# Tuning a minibinder against butyrophilin subfamily 1 member A1

The starting design is a 93-residue minibinder that pairs two of its strands with strands of its target, the Ig-like V-type domain of human butyrophilin subfamily 1 member A1. All structures and binding outcomes here are computed rather than measured.

Target sequence: PHISMQVQENGEICLECTSVGWYPEPQVQWRTSKGEKFPSTSESRNPDEEGLFTVAASVIIRDTSAKNVSCYIQNLLLGQEKKVEIS

Starting design: SKYKITVDQISEENNGNIHTETFEVTVEDASGRVKRGTRTKDVEHDPNVPLDWDSIKIFIEISDDGKTVTVTIEVEFNDGQVVVITIDVDISN

The two are predicted to dock like this:
């Protein structure tokens, strides 16, 4: 996976989670350390010429006390799941 | 933005009973200066079970003097192994 963390001048943190090579098209979801789901600021899912998907999701963290977040990438049809936790 | 820190799995390879992970950390400051660190880790496994990661935990710390970014990467694989990769990036001018 590819993870970026950008600390903005106003103190907000922009996170982006990207993962390649998925088939079929996966879902991506952000969760707090307590497991609560929250929406992405933006998402993309783009196939390559072979039909493998790259997914990307970003979120802006405005409450800096909640630093531990996770990016879940799931294929619910096949039951595949990968998780990236950022602390 | 003051810093942009990127953690990238730039390769993963299986060769027999050896799985190899390579991670790169990139730190870009407000002026556009870029610093990088790269680390490769070999992991032994049952050759009948190709390794793939299930979960990754990334810990990002900036030193008190502001001169070092330390990224600790814990990778959990599908066989239950956990490996730790640590990358220190010197961001001093």
């Amino acid at each position: 996976p590819h993870i970026s963390m950008q600390v903005q001048e106003n103190g907000e943190i922009c996170l982006e989670c990207t993962s390649v090579g998925w088939y079929p098209e996966p879902q991506v979801q952000w969760r707090t350390s307590k497991g609560e789901k929250f929406p992405s600021t933006s998402e993309s899912r783009n196939p390559d010429e072979e039909g493998l998907f790259t997914v990307a999701a970003s979120v802006i963290i405005r409450d800096t006390s909640a630093k531990n977040v996770s990016c879940y990438i799931q294929n619910l049809l096949l039951g595949q799941e990968k998780k990236v936790e950022i602390s | 933005s003051k810093y942009k820190i990127t953690v990238d799995q730039i390769s993963e390879e299986n060769n027999g009973n050896i799985h190899t992970e390579t991670f790169e950390v990139t730190v870009e400051d407000a002026s556009g200066r870029v610093k990088r660190g790269t680390r490769t880790k070999d992991v032994e496994h049952d050759p009948n079970v190709p390794l793939d990661w299930d979960s990754i935990k990334i810990f990002i710390e900036i030193s008190d003097d502001g001169k070092t970014v330390t990224v600790t990467i814990e990778v959990e694989f599908n066989d239950g192994q956990v490996v730790v990769i640590t990358i220190d990036v010197d961001i001093s001018n």

The binder's first strand runs along the target's N-terminal stretch, making backbone hydrogen bonds to target P1, I3, M5 and V7. Its fourth strand does the same with target K83, E85 and S87. In the loop just before that strand, binder D52 forms a salt bridge with target K82, and binder W53 rests against target P1, K82 and V84.

Each trial makes substitutions in the binder, starting from the best design so far, called the parent.

## 1. Q9R and I56T

How would you characterise the effect of Q9R with I56T? Strongly unfavourable: predicted binding suffers badly, and the parent stays.

On the first strand, arginine keeps glutamine's contacts with target P1. On the fourth, threonine keeps the backbone bonds to target K83 and E85 but loses isoleucine's packing against P1. Binder K2 also loses its backbone bond to target V7, while binder T6 gains contact with target S4. A smaller, more polar side chain probably suits the proline ring less well, though either substitution could be responsible.

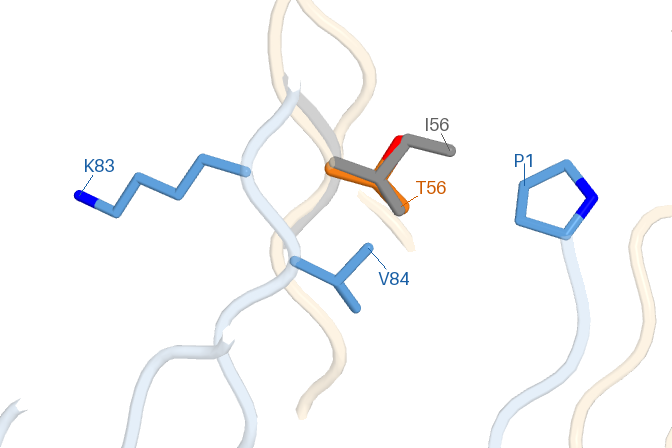
I56T beside target P1, K83 and V84, with the old side chain in gray, the new one in orange and target residues in blue. These views use one predicted model apiece and draw its polar contacts as dashes; the text counts only contacts that most of the models share.

## 2. D8T

True or false: the D8T variant would outperform the parent? False: it is predicted to bind far worse, and is dropped.

Binder D8, on the first strand, only grazes target P1 and H2, whereas threonine hydrogen-bonds to H2. But binder K2 and Y3 lose their backbone bonds to target V7, and binder K4 leaves target Q6. The local gain seems to be outweighed by the start of the strand coming loose.

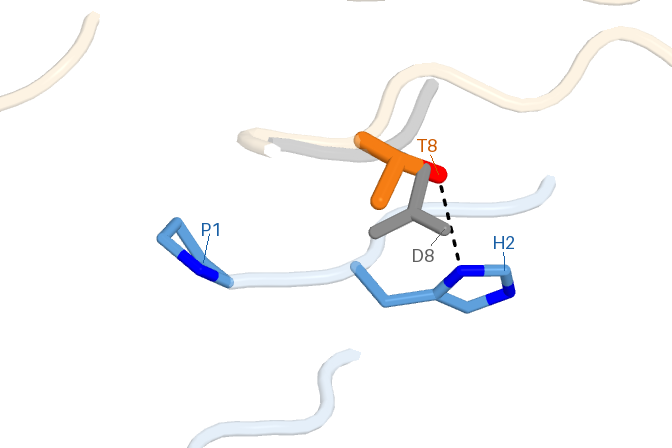
D8T with target P1 and H2.

## 3. V7A and D52Y

How do V7A and D52Y alter recognition of the target? Predicted recognition worsens sharply, so neither is kept.

Alanine retains the first strand's backbone bond to target I3, and binder T6 picks up contact with target S4. In the loop, uncharged tyrosine cannot replace aspartate's salt bridge to target K82 and finds no lasting contact. That loss is a plausible cause, but trimming the valine may matter too.

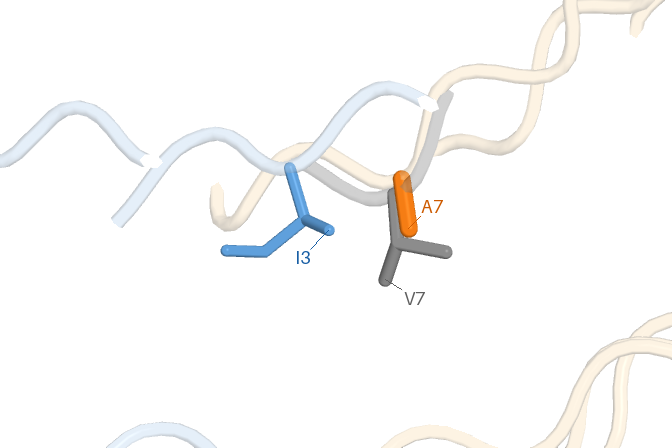
V7A with target I3.

## 4. K2L

Does binding survive K2L intact? Yes, it is predicted to improve, and this variant becomes the parent.

Lysine, near the start of the first strand, offers just a backbone bond to target V7. Leucine keeps that bond and also nestles against target V7, Q8 and E9. Its nonpolar side chain probably suits the valine and the carbon portions of the polar neighbours, adding packing to the strand pairing.

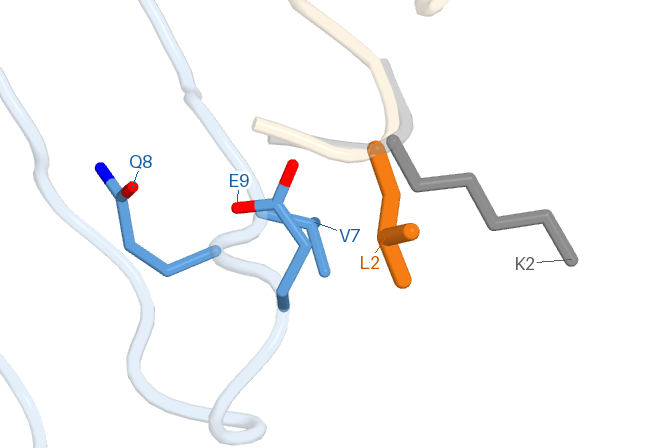
K2L with target V7, Q8 and E9.

## 5. F59Y

Would the F59Y variant bind better or worse than the parent? Neither: the prediction is about the same, and the parent stays.

Binder F59, on the fourth strand, lies against target S87, which tyrosine only brushes. Since loosening this contact makes little difference, the ring's packing against the small, polar serine probably contributes little.

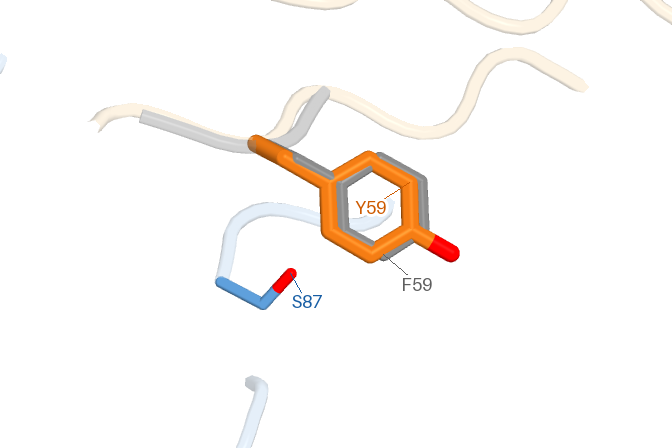
F59Y with target S87.

## 6. F59D and E74T

What is the effect of F59D with E74T? Favourable: predicted binding improves, and both join K2L in the parent.

Aspartate replaces the ring's packing with a hydrogen bond to target S87, a natural pairing for a carboxylate and a serine. Binder position 74, on the fifth strand, has no persistent target contact as glutamate or threonine. The new bond is the more visible explanation, but the two substitutions are never tested separately.

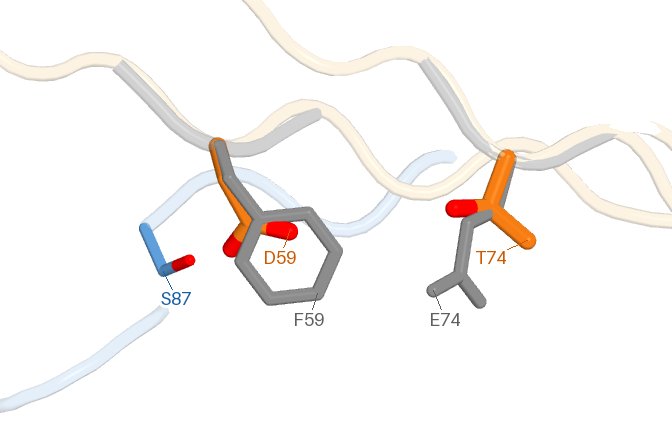
F59D and E74T, with target S87.

## 7. Y3F and D52A

True or false: Y3F with D52A would beat the parent? False: the pair is predicted to bind worse, and is discarded.

On the first strand, phenylalanine preserves both tyrosine's backbone bond and its packing with target V7. Alanine gives up the loop's salt bridge to target K82. As in trial 3, losing that bridge accompanies a decline, which suggests the charge matters, although a second substitution is present each time.

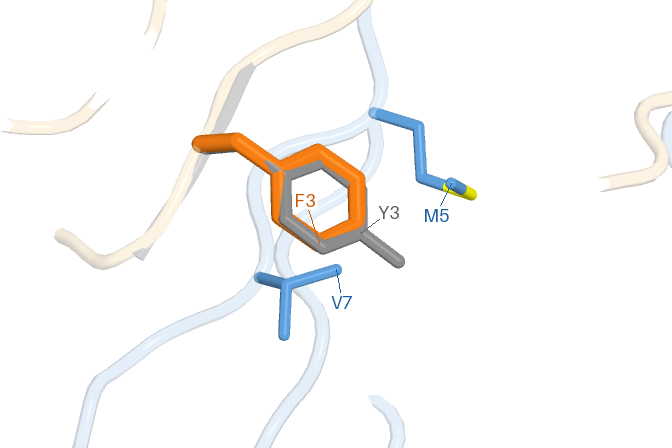
Y3F with target M5 and V7.

## 8. A30K

How does A30K change recognition? Predicted recognition is essentially unchanged, and the parent stands.

This binder loop position holds no contact with the target before or after, so the added charge has no partner there. Elsewhere, binder L2 slips away from target Q8 at no evident cost.

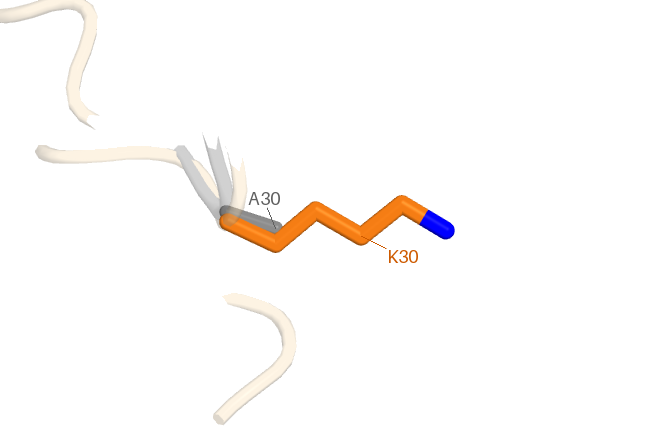
A30K, with no target residue near enough to draw.

## 9. T86I

Does binding come through T86I intact? Yes, intact but no better in the prediction, so the parent stays.

Neither threonine nor isoleucine engages the target from this spot on the binder's sixth strand. The added nonpolar bulk has no target surface to cover.

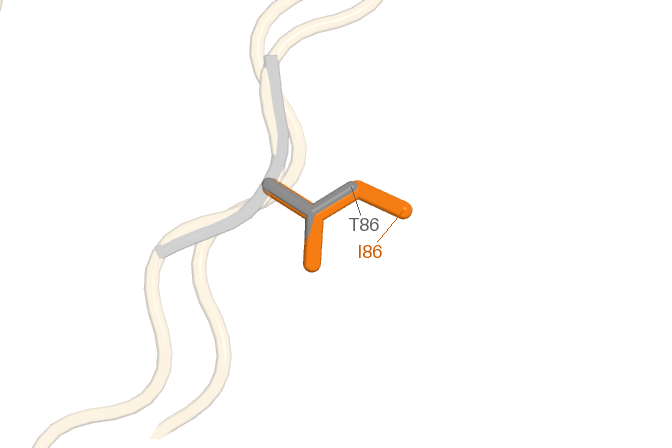
T86I, with no target residue in range.

## 10. V49I

Would the V49I variant bind better or worse? Neither: it is predicted to match the parent, which is retained.

Binder V49 lies in a loop shortly before D52 and W53, but makes no stable target contact. Isoleucine's extra carbon does not create one.

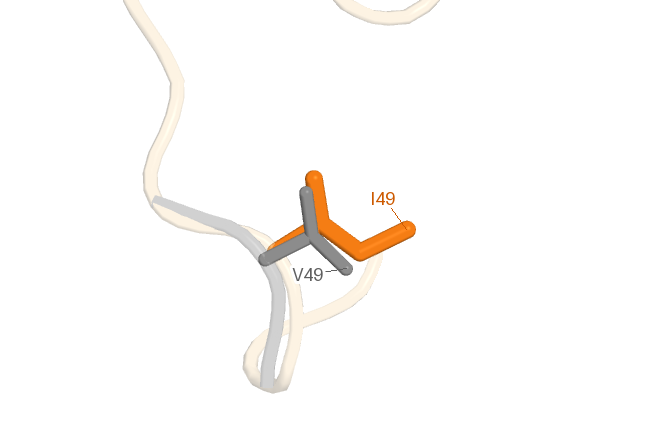
V49I, with no target residue close enough to show.

## 11. N15V

How would you describe the effect of N15V? Neutral: predicted binding is much the same, and it is not adopted.

Binder position 15 lies on the first strand, beyond the stretch that pairs with the target. Valine generally favours strands, but like asparagine it makes no lasting contact here.

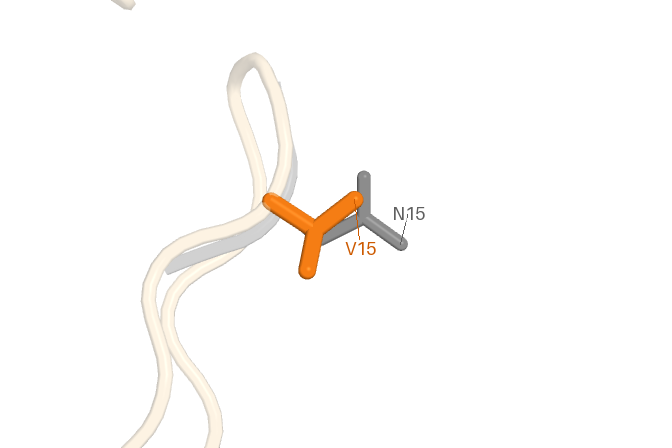
N15V, with no target residue nearby to draw.

## 12. K35R and T38I

True or false: K35R with T38I would outperform the parent? False: they are predicted to tie, and the parent stays.

Both lie on the binder's third strand. One keeps a positive charge and the other removes a hydroxyl, but neither position engages the target in either form.

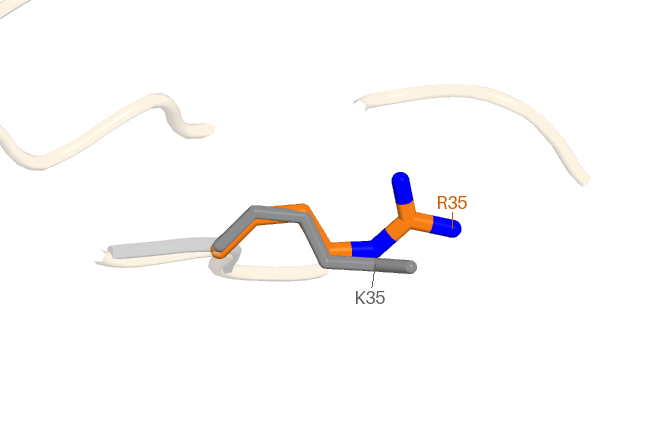
K35R, with no target residue within drawing range.

## 13. R39E and E61K

What do R39E and E61K do to recognition? It is predicted to stay about level, so neither is carried forward.

These opposite charge reversals, on the binder's third and fourth strands, leave its net charge unchanged. Neither site holds a target contact before or after, even though position 61 directly follows the paired stretch.

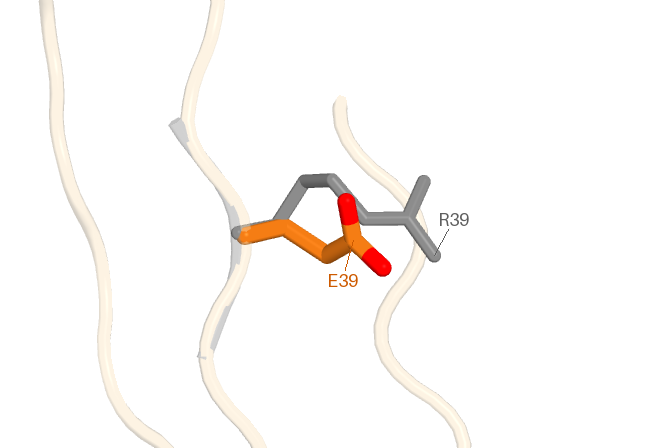
R39E, with no target residue near enough to appear.

## 14. N15V and K41E

Does binding withstand N15V with K41E? Yes, with no real predicted change, and the parent remains.

Valine again finds no partner, and binder position 41, on the third strand, has none as lysine or glutamate. This time the binder becomes more negative, apparently without consequence.

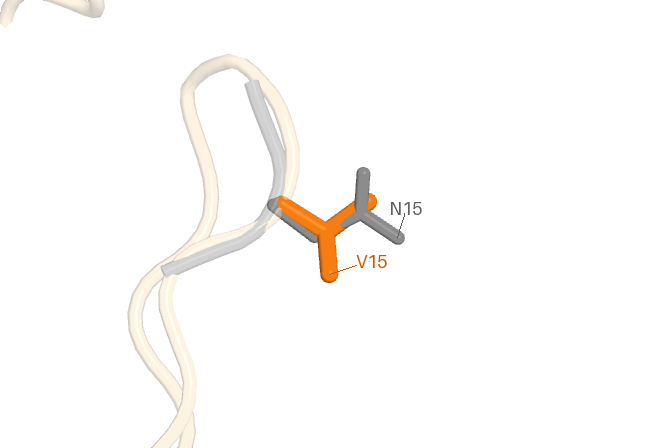
N15V, with no target residue in range to show.

## 15. N15V and T38I

Would N15V with T38I bind better or worse than the parent? About the same is predicted, so the parent stays.

Both replace polar side chains with branched, nonpolar ones, on the first and third strands. Neither gains a hold on the target.

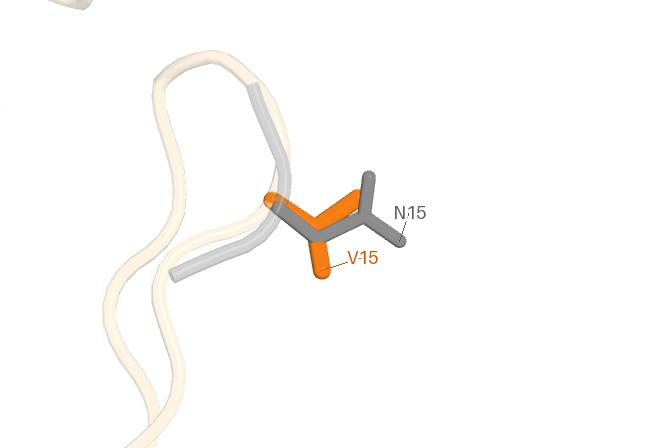
N15V, with no target residue close enough to include.

## 16. K35R

What is the effect of K35R alone? Neutral: predicted binding is essentially unaltered, and it is set aside.

Arginine can offer more hydrogen bonds than lysine, but neither makes a sustained target contact from this third-strand site, consistent with trial 12.

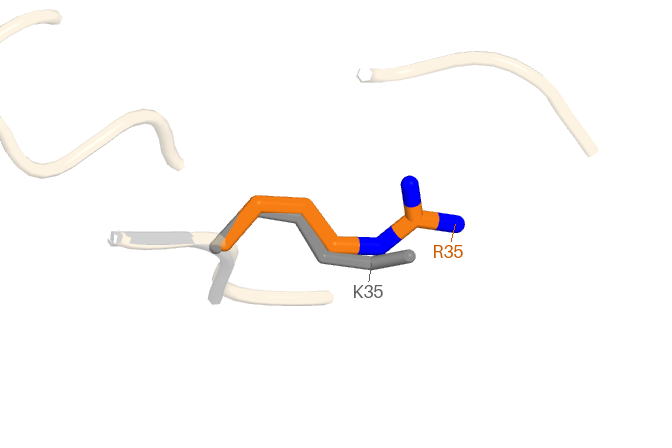
K35R, with no target residue near enough to show.

## 17. K35R and K41E

True or false: K35R with K41E would beat the parent? False: a tie is predicted, and the parent is kept.

Both third-strand positions remain without a target partner. Reversing the charge at 41 again seems to matter little.

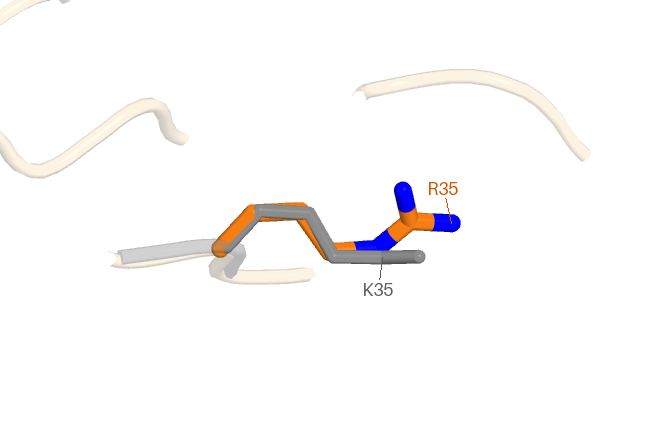
K35R, with no target residue in drawing range.

## 18. I5V and V7T

How do I5V and V7T alter recognition? Predicted recognition hardly changes, and the parent stays.

These sit within the paired part of the binder's first strand. Position 5 keeps its backbone bond to target M5, and position 7 its bond to target I3. Old and new side chains all branch at the beta carbon, a shape that favours strands, which may explain the tolerance.

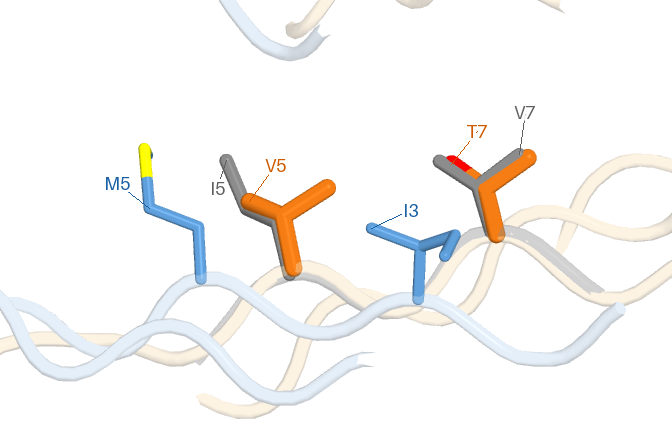
I5V and V7T with target I3 and M5.

## 19. L2I and D59H

Does binding survive L2I with D59H intact? No, it is predicted to weaken greatly, and the parent stays.

On the fourth strand, histidine still hydrogen-bonds to target S87. On the first, isoleucine only skims target V7, losing leucine's backbone bond and its packing across target V7, Q8 and E9. Binder S1 lets go of target Q6 and E9, while binder Y3 gains packing and a hydrogen bond with Q6. Isoleucine's earlier branch point may fit poorly and unseat the strand's tip, though the loss of aspartate's charge could also contribute.

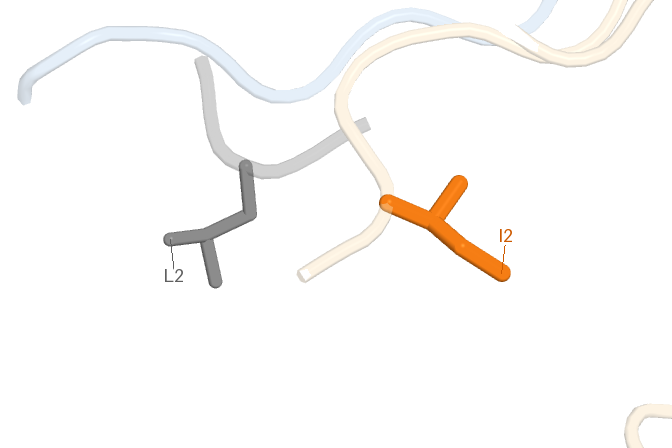
L2I, with the old binder laid onto the new pose and no target residue close enough to draw.

## What the target wants

The best design comes from trial 6 and carries K2L, F59D and E74T. It is predicted to bind far better than the starting design, with a confidently modelled interface.

Final design: SLYKITVDQISEENNGNIHTETFEVTVEDASGRVKRGTRTKDVEHDPNVPLDWDSIKIDIEISDDGKTVTVTITVEFNDGQVVVITIDVDISN

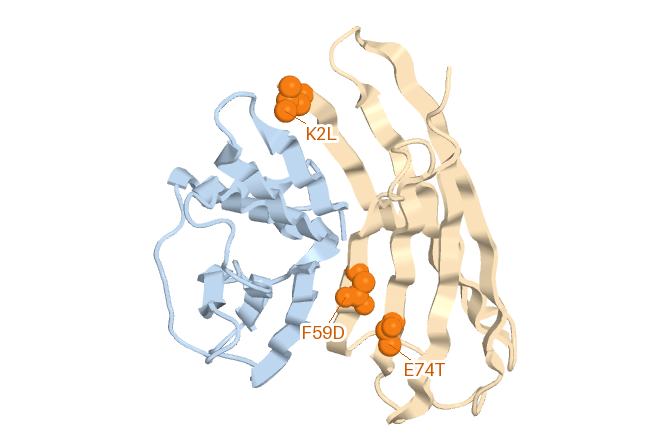
The final complex, with the target in pale blue, the binder in pale orange and side chains that differ from the start as orange spheres.

The predictions favour a binder that pairs its backbone with both target stretches, P1 to V7 and K83 to S87. Along the binder's first strand, they favour leucine at 2 against target V7, Q8 and E9, the best-supported gain because it is made alone. Either aromatic ring tried at 3 keeps contact with target V7, and the beta-branched residues tried at 5 and 7 are tolerated.

In the binder's loop and fourth strand, the favoured design has aspartate at 52 opposite target K82, and nonpolar W53, I56, I58 and I60 covering target P1, I3, M5 and V84. Of those nonpolar residues, only I56 is varied. Aspartate at 59, arriving with E74T, supplies a hydrogen bond to target S87, though such a bond does not guarantee a good prediction.

The predictions argue against D8T and, less certainly because they come in pairs, against removing the charge at 52, threonine at 56 and isoleucine at 2. Most of the large predicted losses involve the start of the first strand slipping from target V7, so that pairing is worth protecting. Substitutions confined to positions away from the interface bring no predicted gain.